The surface this nanobody covers, on a HEAT repeat domain-containing protein from Candidatus Thorarchaeota, is formed by helices and their connecting loops. It carries several aromatic rings, with charged and polar groups among them.

Target sequence: MPSPEWNRFLENYFGDPYMMWHDGIDEKSVTFLKGKEREKAEDMLIDLLEEGSRYGAIGLRELRSDKAVPILEVLLNDSPGTLAIEIAVALSLIKNSLEYVPKIITALKESRFWFVRIDAARALRRFPSEKVLTSLFETVAKDPDYLVRNHASESILFLHGLQPNISMHKEIFRLMIIEFNPKDKSSIKDALRQYRRCADMIRELVERDGQLRKGPIIEDIWHWKD

Starting nanobody: QVQLVESGGGLVQSGDSLRLSCTASGRLSDFIYLGWYRQAPGKRRELVADIVLGIEINYADSVKGRFTISRDNTKDTVYLQMNSLKPEDTAVYYCNAVSILSGREYWGKGTQVTVSS

The predicted pose of the binder on its target:
């Protein structure tokens, strides 16, 4: 007879892909499983990962599954954007290792899809290091998509122990949302100047009001106030 | 494994219309991104139109007002309606999709569109 915890695990990890992506899942739901249910969930998440689902990587990360490490390492090299990010995060947490962080930085800098760059920007808030901060500040100053700039800025705030809501800082937010005409080089140069100013103001803010969190890895990035 | 198959290309005259179709072997609702790209001889592949998150639609400036991207989830097919075709629209047109679950990118093999004067 399945436990209530088993049913919640299934709802969160094996639901409709669009709704899971759009609404998010309770990633911790798998951690409440015990005994044979937990062992079966681990095996099911390995299968899900091998099918190419990022939710397999997320679940194995939450379980800290040593069993999954060889499979995660093999798949990291062959996986595209979002899945590669989740595999890199899973390996980082399971192994307590920073050797996979460059994969996440590469996705932030190089993916042509803004939704992949957002995933990378969010993932990097786990890793309080100068290299990560440099990549996040560069993103605020240069990324053409305001949502990517927004999420990078909120990861910078989170990394400095500040509430990760950039819209609360109205002068900074006004610069971040400035639009440009992609056909007009002068418009592009002006926007980039303003985004650079935005990044400078965020640096001033975190230097004044924040303190870089201690590393090497922050495990809980979804619960700000508790 | 998802496969994308384009159809509807051909030879037409300037001013004509064509409708390209791209049919997925799986559910179209499993993709966060659906796009049409084109590549003319000797040129780089360029974006023509895409659908992001199922509601955001973008067009290249060169096709705005003439081309329309749409999707039909009941047929697992994305369309590109191309009106007022010009010789500069001559290219191989490719379907592109990105999976919600994996972020894996899929490409079709392409369909030739040739627009004569």

Numbering runs sequentially along each chain and follows no antibody scheme. All structures and binding outcomes here come from computation, not from experiment.

At the outset, the binder's I32, Y33, V52 and V98 gather around the target's F113, W114 and F115, while its Y37, N96 and E105 make polar contacts with target R112. Binder I100 and L101, in CDR3, reach the area around target P17. Each variant is built on, and compared with, the working design, meaning the best so far.

After V98F/L101Y, both in CDR3, the predicted affinity is far lower. Binder V98 had rested against target F113 and F115, and L101 against P17, S53 and Y55. The larger rings may crowd these sites, but the variant cannot be placed reliably enough to tell. The starting sequence remains the working design.

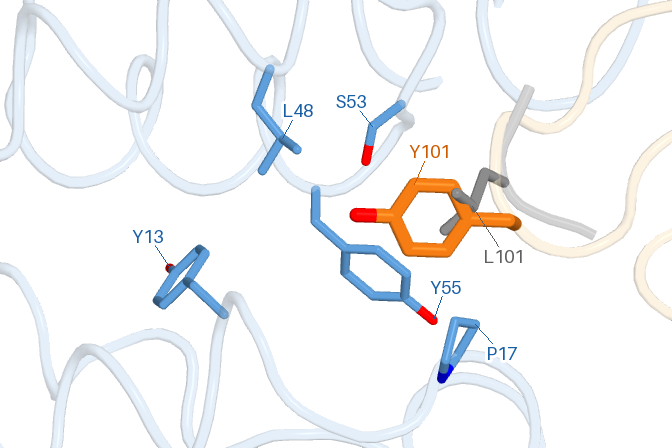
L101Y near target P17, S53 and Y55, with the old side chain gray, the new one orange and target residues blue. Here and below, any dashes link polar atoms that lie close in one sampled model; the description keeps to bonds found in a majority of the models.

After V52S/E56R in CDR2, the binder is predicted to hold on much more tightly. Binder E56 only grazed target W114, whereas arginine lies against that ring and forms a salt bridge with D145. A long, positive side chain plausibly suits an aromatic ring beside an acid. Serine at 52 trades valine's contact with target F115 for a hydrogen bond to W114. The substitutions share the credit, and both are kept.

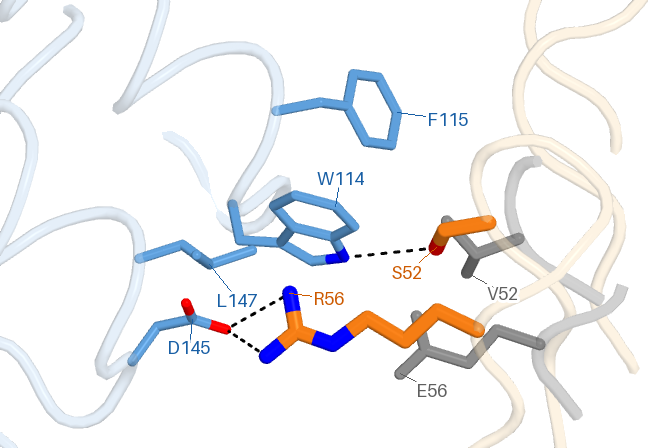
V52S and E56R beside target W114, F115 and D145.

With D30L/L53M, interaction with the target is predicted to be favoured. In the working design, D30 of CDR1 sits near the target's D16, acid against acid. Leucine removes that likely repulsion and meets target P17 and Y18. In CDR2, methionine retains L53's contacts with target W21 and W114 and adds F115. Either change could help, and both carry forward.

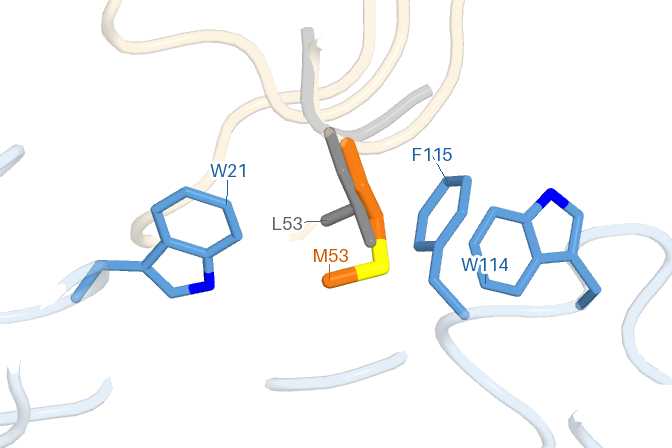
L53M among target W21, W114 and F115.

Introducing S52F/E105V impairs predicted binding. Phenylalanine at 52 reaches target W21 but gives up the hydrogen bond to W114, and the neighbouring binder M53 loses touch with W114 and F115. In CDR3, valine still meets target F113 but cannot reproduce E105's salt bridge with R112. Crowding, the lost charge or both may be responsible, and the pair is dropped.

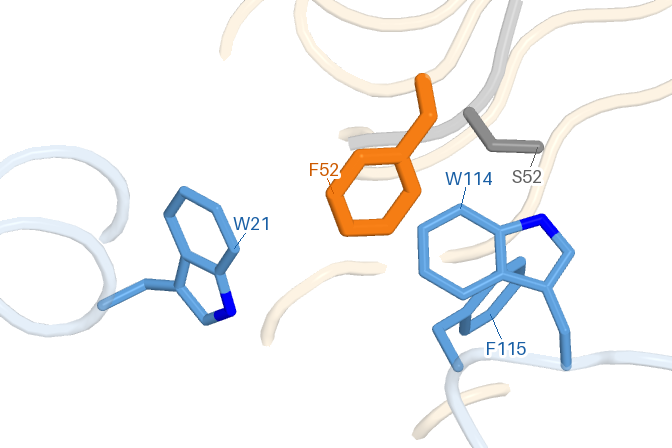
S52F with target W21, W114 and F115.

L30W/I100T/L101M is a large predicted loss for binding. Tryptophan at 30, despite its size, only brushes target P17 and loses Y18. Threonine at 100 still meets target W21, though with less hydrocarbon than isoleucine. Methionine at 101 preserves the backbone hydrogen bond to target R54 but exchanges contact with Y55 for S53. The nonpolar fit here probably suffers, and none of these is kept.

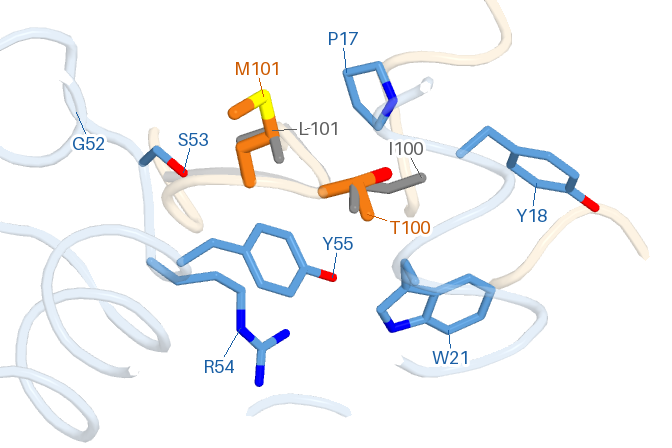
I100T and L101M near target P17, W21, R54 and Y55.

After R56N/R104Y/E105D, the computed affinity is much lower. Asparagine at 56, short and neutral, loses both target W114 and the salt bridge to D145. The CDR3 changes look milder: tyrosine rests on target P80, which R104 only skimmed, and aspartate keeps E105's contacts with R112 and F113. Losing R56 is a plausible cause, though it is not tested alone. The working design stands.

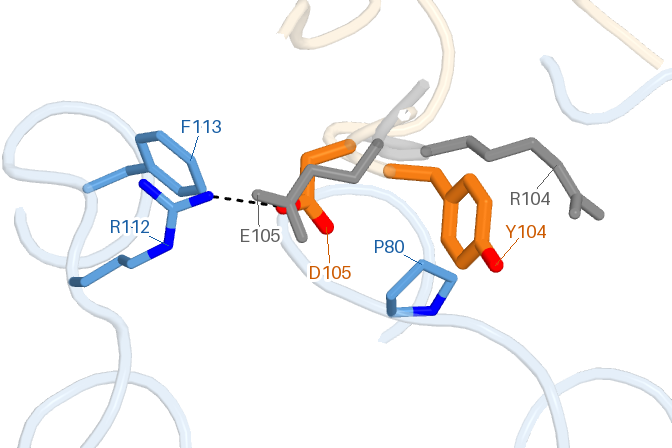
R104Y and E105D by target P80, R112 and F113.

With Y33F/R56Q/E105D, the binder is expected to hold on far more loosely. These substitutions remove the hydroxyl from a CDR1 ring that touched target F113 and F115, neutralize the partner of D145, and shorten the partner of R112. Each looks modest, yet together they leave no trustworthy model of the complex, so the cause stays open. The variant is discarded.

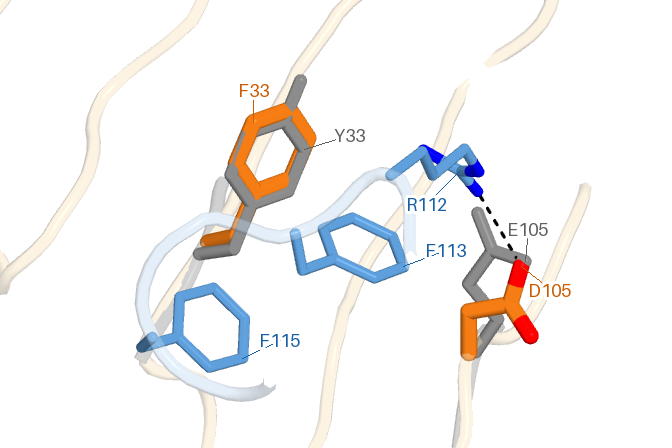
Y33F and E105D next to target R112, F113 and F115.

Under Y33S/R104A, the modelled interaction is disfavoured. Serine at 33 still touches target F115 but no longer reaches F113, while even alanine at 104 manages contact with P80. The missing ring seems the likelier cost, although binder S52 also loses its hydrogen bond. Neither substitution is adopted.

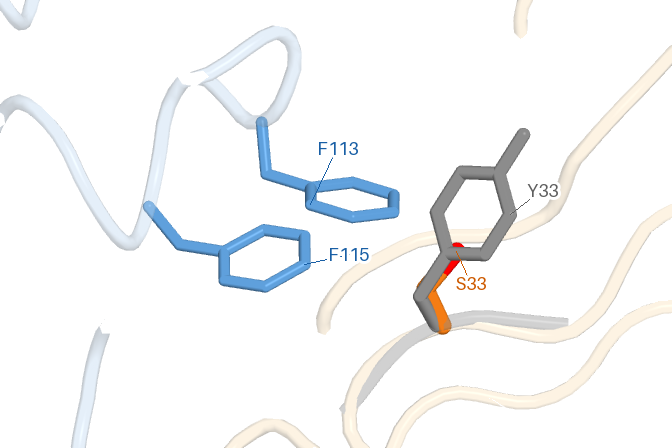
Y33S facing target F113 and F115.

When introduced together, S29T/S52V/G103T improves predicted binding. Glycine at 103 in CDR3 scarcely met target P80. Threonine there hydrogen-bonds to the backbone of target T82 and nestles against T82 and V116, a good match for a side chain with both hydroxyl and methyl groups. Position 29 stays in only marginal contact with target Y18.

Restoring valine at 52 gives up the hydrogen bond to target W114, so that bond appears dispensable. Nearby, binder I55 takes over W21 and W114 from M53, which now meets Y18. T103 is an appealing explanation for the gain, but all three substitutions enter the working design together.

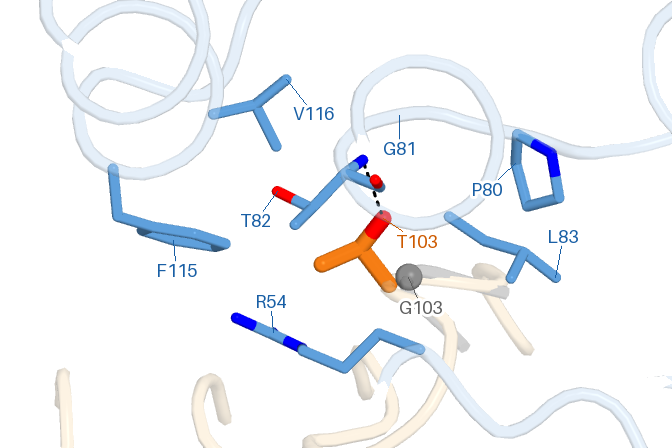
G103T near target P80, T82 and V116.

V52P/S102K is a heavy loss for binding in the prediction. Binder V52 lay against target W114 and F115, and S102 touched L83 and paired with its backbone. Proline could distort CDR2, and lysine may be too long for its site in CDR3, but without a dependable model these remain guesses. Both are left behind.

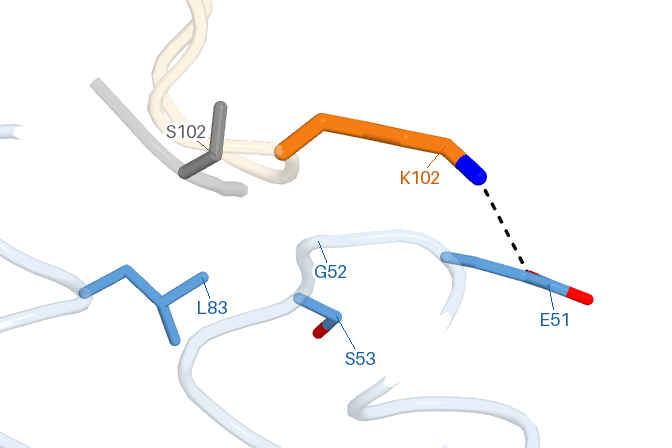
S102K beside target G52, S53 and L83.

After R27N/V52M, the expected affinity is lower. Binder R27 in CDR1 began with a salt bridge to target D16, but by now neither it nor its replacement makes a lasting contact. Methionine at 52 touches target W114 and F115, as valine does. The contacts do not explain the decline, and the working design is unchanged.

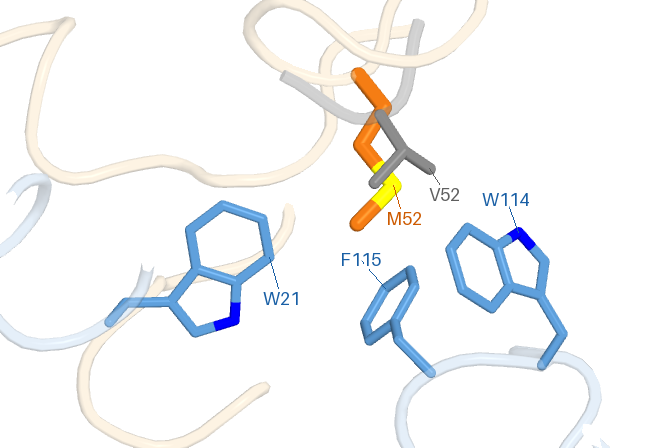
V52M against target W21, W114 and F115.

With Y33E/I100M/E105G, the binder's predicted hold is much looser. An acid replaces the ring beside target F113 and F115, glycine removes the salt-bridge partner of R112, and methionine replaces the isoleucine set against P17, Y18 and W21. Disturbing so many sites may be too much, but no credible bound structure emerges to show it. None is retained.

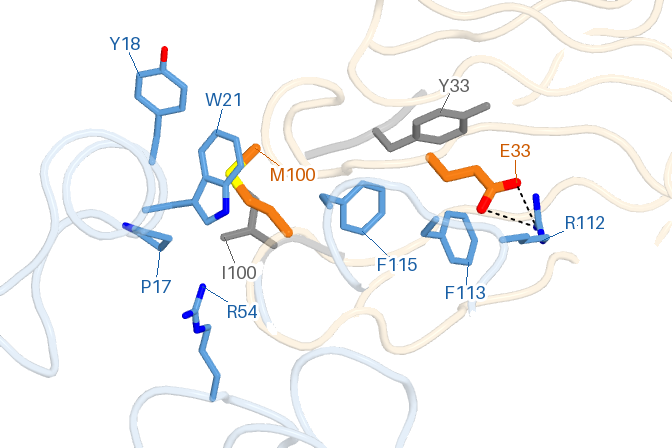
Y33E and I100M with target P17, Y18, W21, F113 and F115.

Under L101Y/T103A, interaction is predicted to be strongly disfavoured. Tyrosine at 101 keeps leucine's contacts with target P17, S53, Y55 and the R54 backbone. Alanine at 103 loses V116 and the hydrogen bond to T82, and binder I100 loses its own hydrogen bond to R54. Those losses may account for the result, though the ring could also contribute. The pair is set aside.

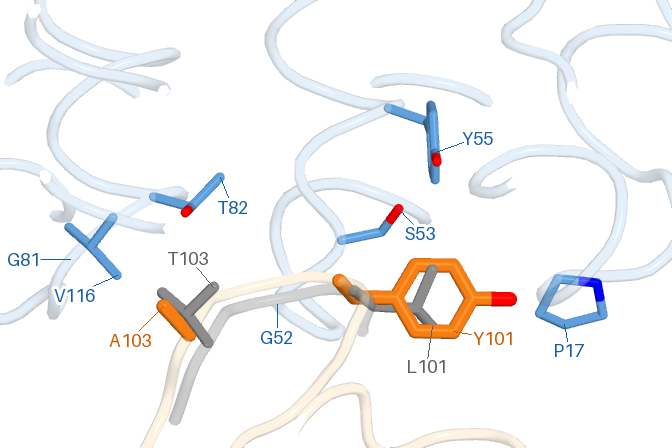
L101Y and T103A near target P17, Y55, T82 and V116.

Introducing T29K/L101F greatly impairs computed binding. Lysine at 29 makes fuller contact with target Y18, and phenylalanine at 101 keeps all of leucine's partners, while binder I55 lets go of W21 and W114. The contacts give no clear cause. Still, every variant replacing L101 fares far worse, suggesting a preference for leucine's shape, although none changes it alone. The working design stays.

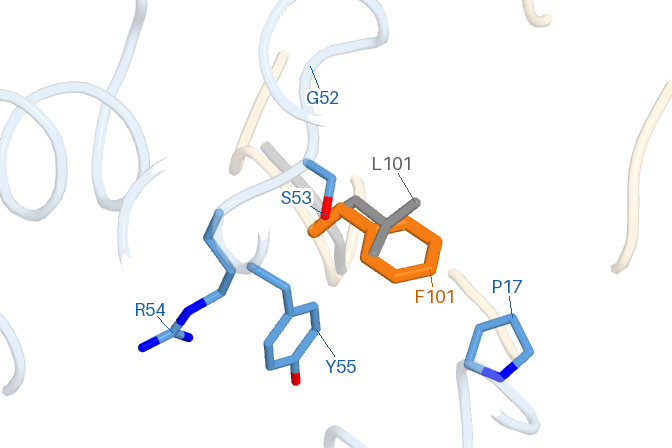
L101F among target P17, S53 and Y55.

The best design overall carries S29T/D30L/L53M/E56R/G103T, with valine back at 52. Its interface is modelled with confidence, and it is predicted to bind far better than the starting nanobody.

Final nanobody: QVQLVESGGGLVQSGDSLRLSCTASGRLTLFIYLGWYRQAPGKRRELVADIVMGIRINYADSVKGRFTISRDNTKDTVYLQMNSLKPEDTAVYYCNAVSILSTREYWGKGTQVTVSS

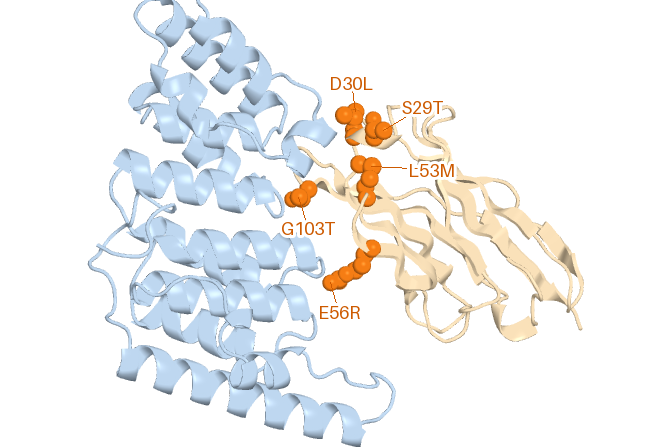
The final complex, with the target pale blue, the binder pale orange and side chains that differ from the start as orange spheres.

Because substitutions always come in groups, the lessons for individual positions are inferences. The predictions favour covering the target's W21, F113, W114 and F115 with an aromatic ring at binder position 33 and aliphatic side chains at 32, 52, 55 and 98. Around target P17, Y18 and Y55, they favour the nonpolar L30, M53, I100 and L101.

They also favour matched polar groups: binder R56 for target D145, E105 with Y37 and N96 for R112, and S102 and T103 for the backbone at L83 and T82. They argue against an acid near target D16, against giving up either salt bridge or the ring at 33, and against large side chains at binder positions 52 and 101.